The pyocin immunity protein of the Pseudomonas putida group poses a problem of mixed chemistry: its site sets greasy loops beside polar strands and a charged helix. All structures and binding changes described here are computed, with no measurement to confirm them.

Target: MNITQLKTYLDNLGRPLDELVAESIFPSGPILEPFPESLSIFIEPVPGLTASFWAETRAFESISVLLVEGFSEAPVYAHALPEPYSVCKSRESALKIFGEPMLSKGPFKMPIVLQELGGWDKFALTSMGYPELAIVVDYDVQLNVTGFAFTVKETGYERDRAEAQSLIAASEPHRS

Starting minibinder: MSFRPVFIAKRDAILVVEKSGDESLYDEIEKSIEKSFGFSKKEKKFFKKLFKEIKKQGSSFRDKVEDAAYSFR

Structure prediction before any mutation:
């Protein structure tokens, strides 16, 4: 992916899927809808890329790049990324390139898989000229970069999750 | 496709059920995922294991699934 192709994705975050397909930014292909009331839907524009959309609005919320084979045997993204992403190989590099993260998760284990995950950082893309966007950098247990997700700063899930938490807190005061 | 949609699907299912207050919706969602065209057999098996574990571990497991939805392994 050259810098122009990346810029095209970043400039179109927030736009509806149907408009992006009509403009040939995304192919007209199969859409993954995990279940009928699913909050997110997905497409695979090319092997190793996953585009995520908020199902209610169909808004483009995230494009992710898989750099290292994970739990599945799904193909990794086979093409180079532009700088600085091509040289962002570790958490140390990510911090130098993007600054302080907005949100982070350290290493953790999934009980079922017993695999240790290296965590992730969410950075504002202000340093790259996209102050309204963020990047999530995913790591293995050695803090090597395993992928990137370019995303709107607040997804529909994050908004709905915060609303649900607020409603639960309001409904539970001193019931017994 | 990576496992990220599997983690997101589970994360989303937890929120849908939590907002509804109807835990029987987990069974309907699991049936829909089993019939899904877009998930492999490995992904469907992994989702079943995640569903089984949330009944055992409660909210701490739900937080781990949510965190894993940012990871694309």
């Amino acid at each position: 992916m050259n810098i122009t192709q990346l810029k095209t994705y970043l400039d179109n975050l927030g736009r509806p899927l149907d408009e992006l397909v009509a403009e040939s930014i995304f192919p007209s292909g199969p859409i993954l809808e995990p279940f009928p009331e699913s909050l997110s839907i997905f497409i695979e524009p090319v092997p190793g890329l996953t585009a995520s959309f908020w199902a209610e609005t169909r808004a483009f919320e995230s494009i992710s790049v898989l750099l290292v084979e994970g739990f599945s045997e799904a193909p990794v993204y086979a093409h180079a990324l532009p700088e600085p992403y091509s040289v962002c190989k570790s958490r140390e590099s990510a911090l130098k390139i993007f600054g302080e993260p907005m949100l982070s998760k350290g290493p953790f284990k999934m009980p079922i898989v017993l695999q240790e995950l290296g965590g992730w950082d969410k950075f504002a893309l202000t340093s790259m000229g996209y102050p309204e966007l963020a990047i999530v950098v995913d790591y293995d247990v050695q803090l090597n970069v395993t992928g990137f997700a370019f995303t709107v700063k607040e997804t529909g899930y994050e908004r709905d999750r915060a609303e649900a938490q607020s409603l639960i807190a309001a409904s539970e005061p001193h019931r017994s | 496709m990576s496992f990220r949609p599997v983690f997101i699907a589970k994360r989303d299912a937890i929120l849908v059920v939590e907002k509804s207050g109807d835990e029987s919706l987990y069974d309907e969602i699991e049936k829909s995922i089993e019939k899904s065209f877009g998930f492999s057999k490995k992904e469907k098996k992994f989702f079943k294991k995640l569903f089984k574990e949330i009944k055992k571990q409660g909210s701490s497991f739900r937080d781990k699934v949510e965190d894993a939805a940012y990871s694309f392994r």

Replaced residues always belong to the binder, and the residues they touch belong to the target.

## Variant 1

With leucine in place of Val16, methionine in place of Glu18 and methionine in place of Ile29, would binding strengthen? The originals touch target Leu39, Ile168 (faintly) and Phe35, respectively.

Result: No, predicted binding weakens greatly. No reliable pose emerges to explain why.

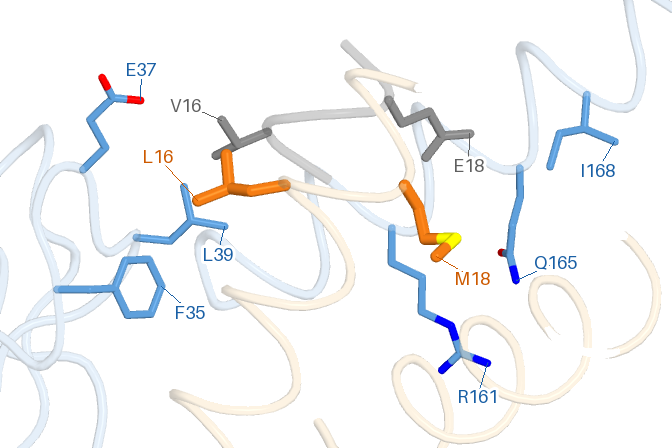
Leucine and methionine (orange) replace Val16 and Glu18 (gray), with target Leu39 and Ile168 in blue. Each close-up shows one of several predicted models, with close polar atoms joined by dashes; the text counts only contacts that most of the models share.

## Variant 2

How would you characterise binding with alanine in place of Ser36, isoleucine in place of Leu50 and glutamate in place of Lys64? Ser36 grazes target Pro34, Leu50 touches Ile112, and Lys64 touches Pro111.

Result: Greatly improved predicted binding, and all three carry forward. Ala36 rests against Pro34, binder Ile33 gains a backbone hydrogen bond there, Ile50 keeps Ile112, and Glu64 loses steady contact. A closer fit at Pro34 may contribute.

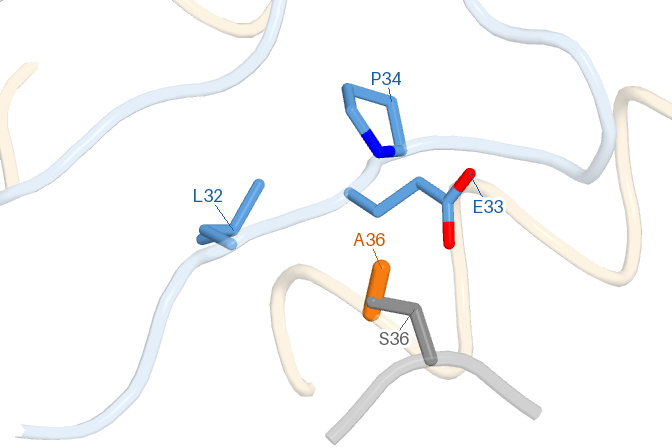
Alanine replaces Ser36 near target Leu32, Glu33 and Pro34.

## Variant 3

Does a variant with lysine in place of Arg4, leucine in place of Arg62 and lysine in place of Tyr70 match, exceed or trail the best design so far? Arg4 grazes target Ser64, Arg62 meets Arg161, and Tyr70 touches Trp120 and Val136.

Result: It roughly matches it in predicted binding. Lys4 pairs with Asp138, while Leu62 and Lys70 keep the old partners. Lysine's hydrocarbon stem may substitute for the ring.

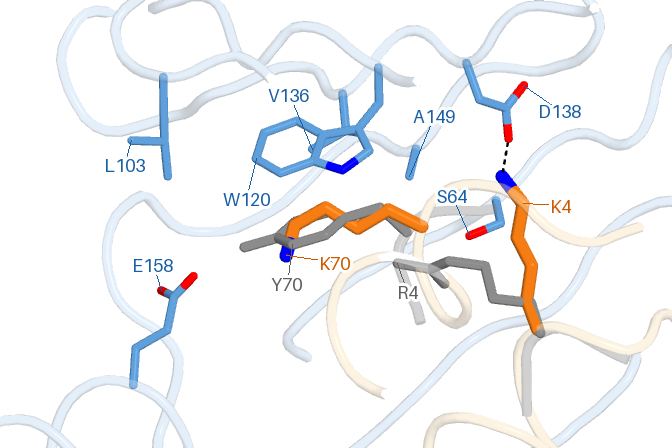
Lysines replace Tyr70 and Arg4 near target Trp120, Val136 and Asp138.

## Variant 4

Could you tell me whether isoleucine in place of Arg11, histidine in place of Asp12 and glutamine in place of Arg73 improve affinity? Arg11 touches target Tyr157, Asp12 hydrogen-bonds to Ser40, and Arg73 lies against Gly70 and Phe71.

Result: No, predicted affinity drops. The pose changes, Ile11 and His12 disengage, and Gln73 moves to Trp120 and Glu158, suggesting lost polar anchoring.

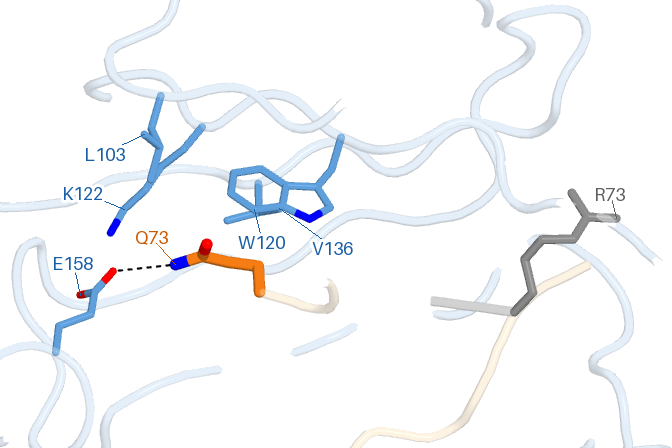
Glutamine replaces Arg73 near target Trp120 and Glu158, with the old binder overlaid on the new pose.

## Variant 5

What happens with methionine in place of Asp12, tyrosine in place of Arg62 and phenylalanine in place of Glu64? Asp12 bonds to target Ser40, Arg62 meets Arg161, and Glu64 has no steady partner.

Result: Predicted binding falls sharply. Met12 touches Leu39 and Tyr157, and Phe64 reaches Met110 and Pro111. Added hydrophobic contact may not repay the lost hydrogen bond.

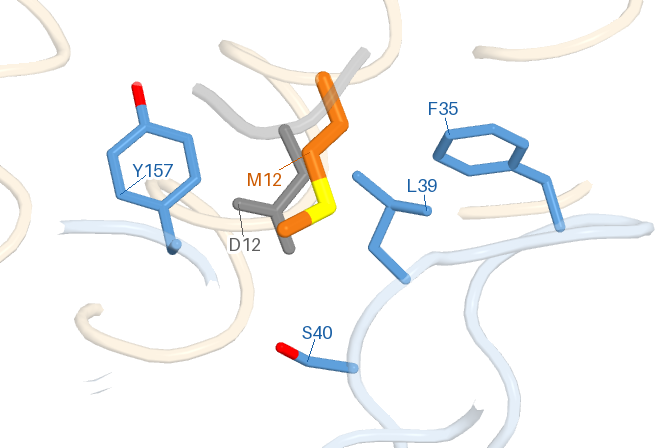
Methionine replaces Asp12 near target Leu39, Ser40 and Tyr157.

## Variant 6

Before ordering glycine in place of Tyr70, isoleucine in place of Phe72 and methionine in place of Arg73, ask: do they hurt binding? The originals touch target Trp120, Asp138 and Phe71, respectively.

Result: Yes, predicted binding suffers. Gly70 only brushes Trp120, Ile72's backbone bonds to Glu158 instead of Asp138, and Met73 disengages. The tail probably loses useful packing.

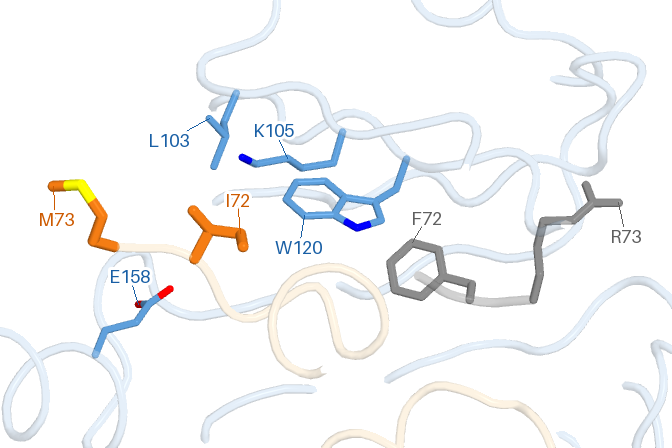
Isoleucine and methionine replace Phe72 and Arg73, with target Trp120 and Glu158 and the old binder overlaid.

## Variant 7

With phenylalanine in place of Leu15, arginine in place of Tyr70 and lysine in place of Arg73, would binding strengthen? Leu15 touches target Tyr157, Asp160 and Arg161; Tyr70 meets Trp120 and Val136; Arg73 meets Phe71.

Result: No, modelled binding weakens. Phe15 adds Ala164, and Arg70 and Lys73 form salt bridges with Glu158 and Asp138. These may not offset losing the Val136 contact and binder Phe72's backbone bond.

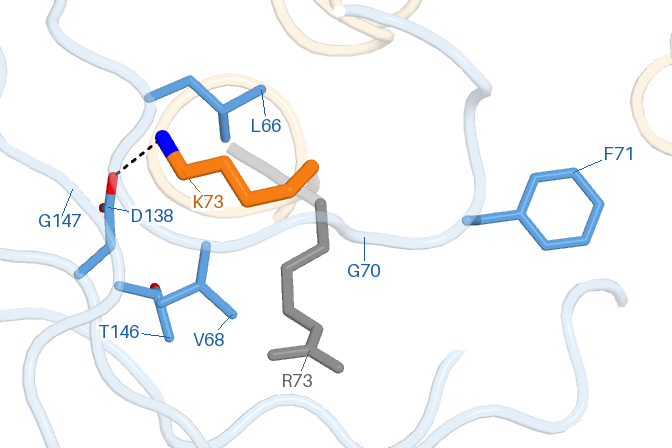
Lysine replaces Arg73 near target Leu66, Phe71 and Asp138.

## Variant 8

How would you characterise binding with leucine in place of both Arg4 and Asp12, and methionine in place of Phe46? Arg4 grazes target Ser64, Asp12 bonds to Ser40, and Phe46 touches Ile112 and Val113.

Result: Severely impaired predicted binding, with no dependable pose. Leucine cannot supply aspartate's hydrogen bond, which may contribute.

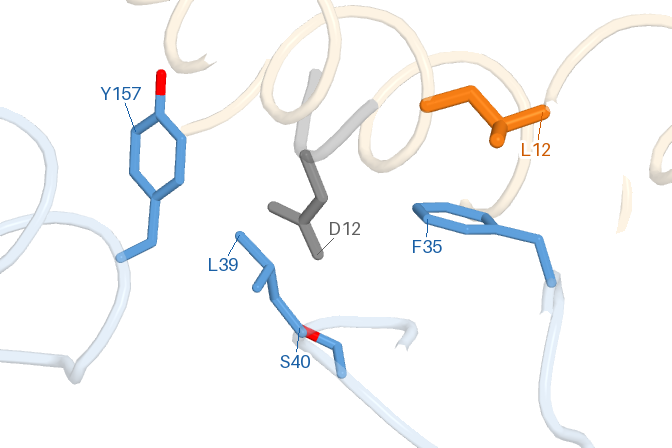
Leucine replaces Asp12 near target Leu39 and Ser40, overlaid on the earlier pose.

## Variant 9

Does a variant with isoleucine in place of Leu15, tryptophan in place of Phe47 and leucine in place of Phe72 match, exceed or trail the best design so far? Leu15 touches target Asp160 and Arg161, Phe47 grazes Ile112, and Phe72 covers the strands around Asp138.

Result: It falls short in predicted binding. Ile15 shifts toward Leu39, Trp47 finds no steady partner, and Leu72 keeps only Asp138, suggesting a poorer fit.

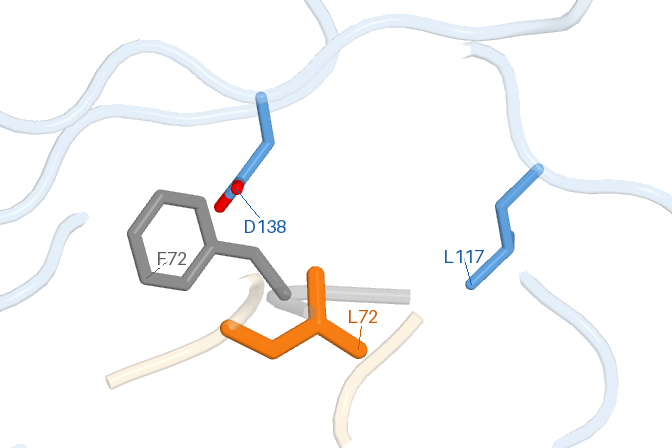
Leucine replaces Phe72 near target Leu117 and Asp138, with the old binder overlaid.

## Variant 10

Could you tell me whether glutamine in place of Arg4, glycine in place of Ala9 and aspartate in place of Phe72 improve affinity? The originals touch target Ser64 (faintly), Pro34 and Asp138, respectively.

Result: No, predicted affinity drops steeply. Gln4 bonds to Ser64, Gly9 merely skims Pro34, and Asp72 moves to Leu66. Glycine may loosen the helix, and aspartate may be repelled by Asp138.

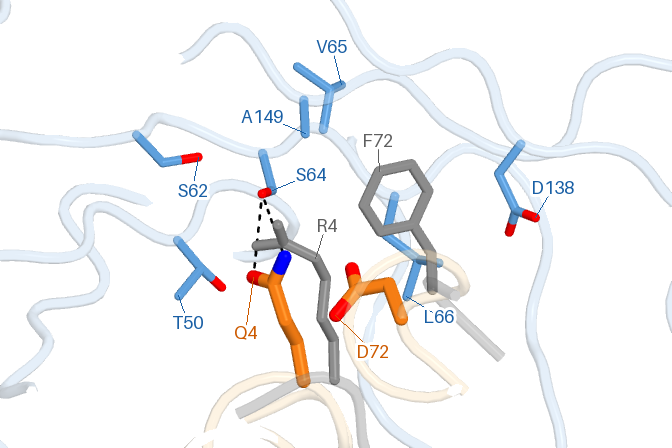
Aspartate and glutamine replace Phe72 and Arg4 near target Ser64, Leu66 and Asp138.

## Variant 11

What happens with methionine in place of Lys10, alanine in place of Glu18 and leucine in place of Arg62? Only Arg62 has a steady partner, the likewise positive target Arg161.

Result: Predicted binding goes up, and all three carry forward. Leu62 meets Arg161 without repulsion, Ala18 brushes Leu167, and Met10 stays free. Charge relief plausibly helps, although Leu62 brings no net gain alongside variant 3's other replacements.

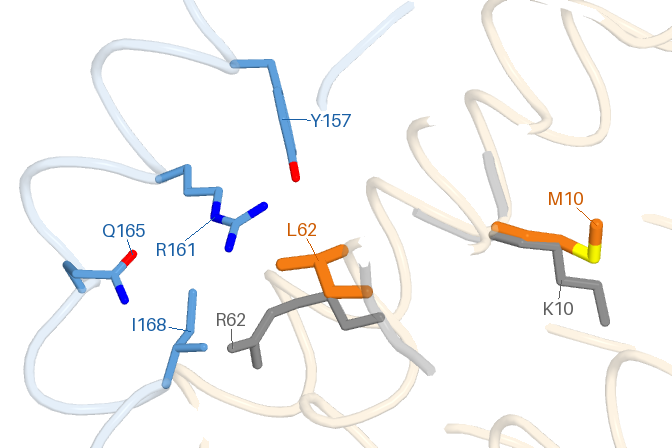
Leucine and methionine replace Arg62 and Lys10, with target Tyr157 and Arg161.

## Variant 12

Before ordering asparagine in place of Pro5, leucine in place of Phe39 and glycine in place of Ser60, ask: do they hurt binding? Pro5 touches target Phe42, Phe39 lacks a steady partner, and Ser60 grazes Ser171.

Result: No, they are predicted to be essentially neutral. Asn5 skims Phe42 and the others make no steady contact, so these positions appear tolerant.

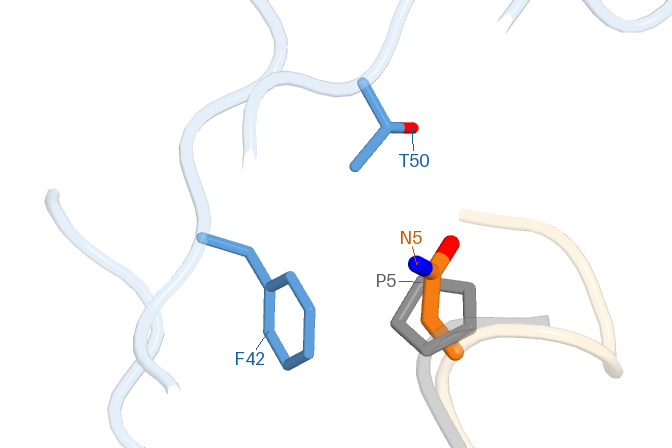
Asparagine replaces Pro5 near target Phe42 and Thr50.

## Variant 13

With tryptophan in place of Leu15, leucine in place of Ile29 and phenylalanine in place of Leu62, would binding strengthen? Both original leucines touch target Arg161, and Ile29 touches Phe35.

Result: No, computed binding weakens. Leu29 keeps Phe35, but both rings contact Tyr157 and leave Arg161. Binder Asp12 and Lys19 lose their bonds to Ser40 and Asp160, perhaps through crowding.

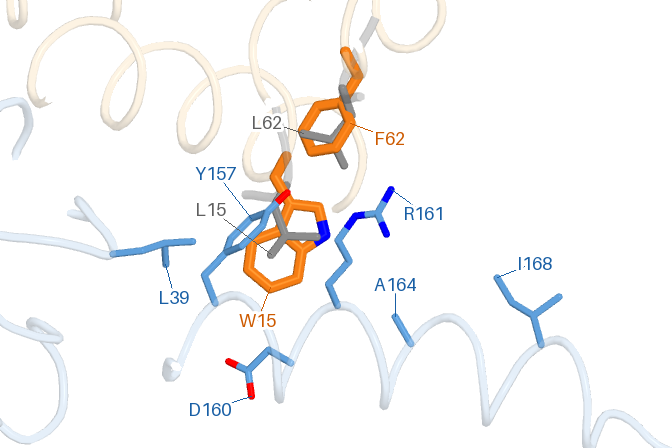
Tryptophan and phenylalanine replace Leu15 and Leu62 near target Tyr157 and Arg161.

## Variant 14

How would you characterise binding with glutamate in place of Ala18 and lysine in place of both Glu23 and Tyr70? Ala18 grazes target Leu167, Glu23 lacks a steady partner, and Tyr70 touches Trp120 and Val136.

Result: Essentially unchanged predicted binding. Glu18 and Lys23 stay free, and Lys70 again preserves both contacts, which may be enough.

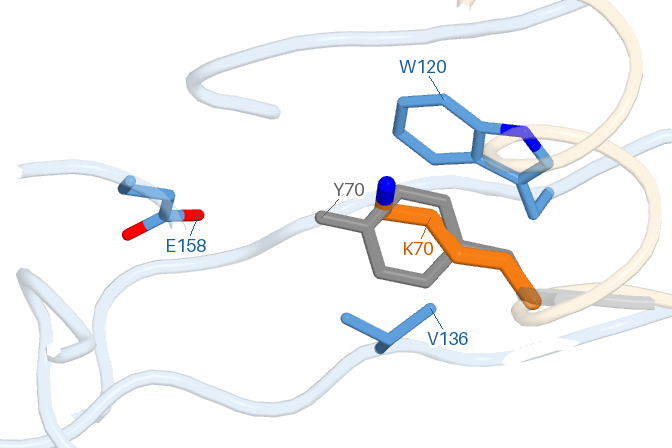
Lysine replaces Tyr70 near target Trp120, Val136 and Glu158.

## Variant 15

Does a variant with isoleucine in place of Arg11, valine in place of Ile29 and tryptophan in place of Arg73 match, exceed or trail the best design so far? Arg11 touches target Tyr157, Ile29 touches Phe35, and Arg73 bonds to Val68's backbone.

Result: It falls far short in predicted binding. In an altered pose, Ile11 leaves Tyr157, Trp73 takes it up, and Val29 scarcely reaches Phe35. Several anchors seem to go together.

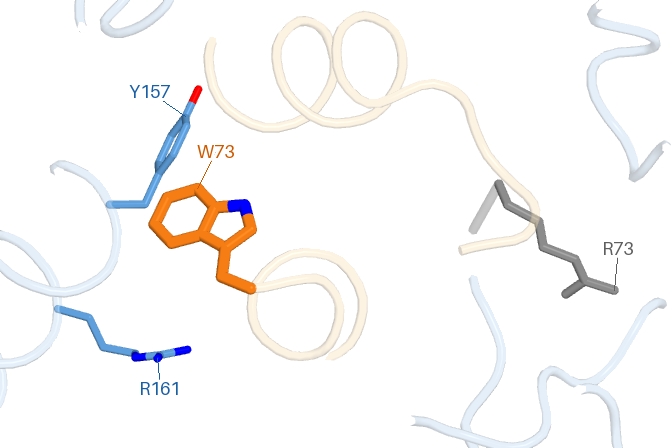
Tryptophan replaces Arg73 near target Tyr157 and Arg161, with the old binder overlaid.

## Variant 16

Could you tell me whether leucine in place of Phe3, lysine in place of Ala36 and phenylalanine in place of Gln57 improve affinity? Phe3 touches target Phe71 and Ser72, Ala36 touches Pro34, and Gln57 lacks a steady partner.

Result: No, predicted affinity holds about steady. Phe57 reaches Arg175, while Leu3 and Lys36 keep the old contacts, suggesting latitude in size there.

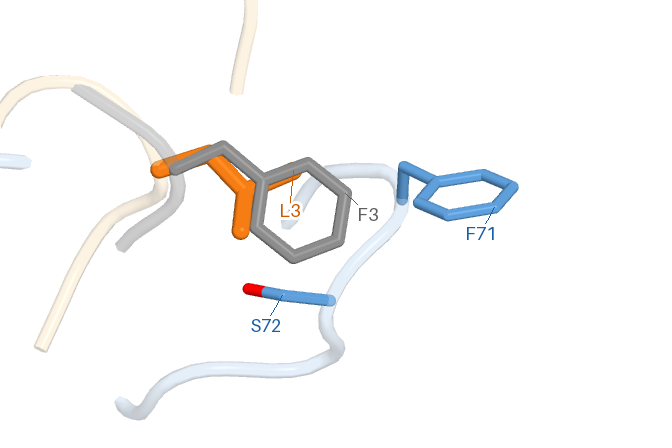
Leucine replaces Phe3 near target Phe71 and Ser72.

## Variant 17

What happens with glutamate in place of Ala36 and lysine in place of both Glu53 and Arg73? The originals touch target Pro34, Ile112 and Leu66, respectively.

Result: Predicted binding stays roughly put. Those contacts persist, and Lys73 pairs with Asp138, so lysine appears an adequate stand-in here.

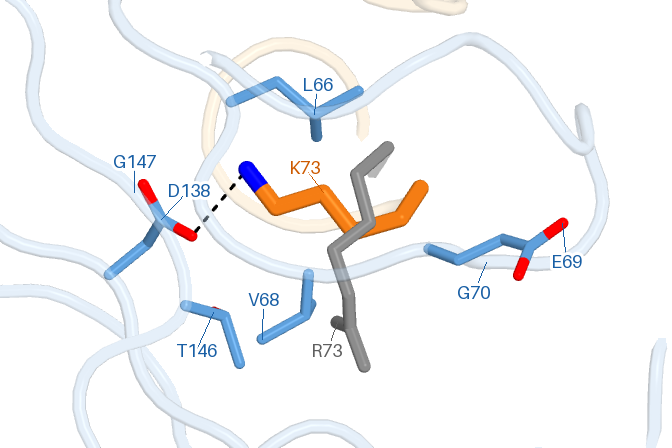
Lysine replaces Arg73 near target Leu66, Asp138 and Thr146.

## What the target wants

The best design is variant 11, which includes variant 2's replacements and is predicted to bind far better than the start.

Final design: MSFRPVFIAMRDAILVVAKSGDESLYDEIEKSIEKAFGFSKKEKKFFKKIFKEIKKQGSSFLDEVEDAAYSFR

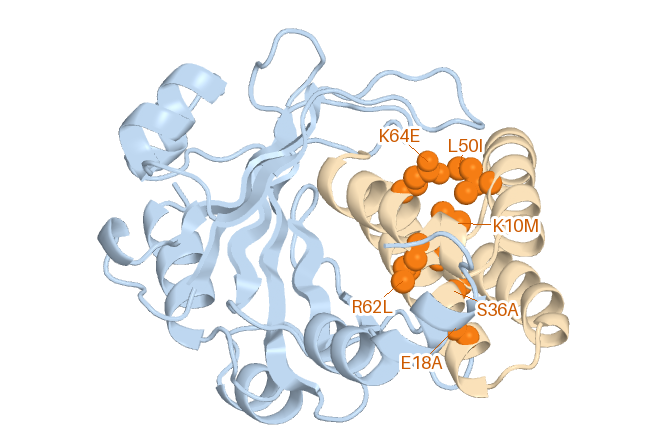
The final complex shows the target in pale blue, the binder in pale orange and changed side chains as orange spheres.

Because replacements come in groups, individual roles remain inferences. The predictions favor binder Asp12 hydrogen-bonding to target Ser40, a medium-sized Leu15 against the target helix, and close hydrophobic packing from binder positions 29, 33 and 36 around target Pro34 and Phe35. Beside target Arg161, they favor an uncharged Leu62 with acidic neighbours.

In the binder's tail, they favor tyrosine or lysine at 70, phenylalanine at 72, and arginine or lysine at 73. They argue against trading Asp12 for hydrophobic bulk, putting aromatic rings at 15, or stripping the tail of its packing and positive charge.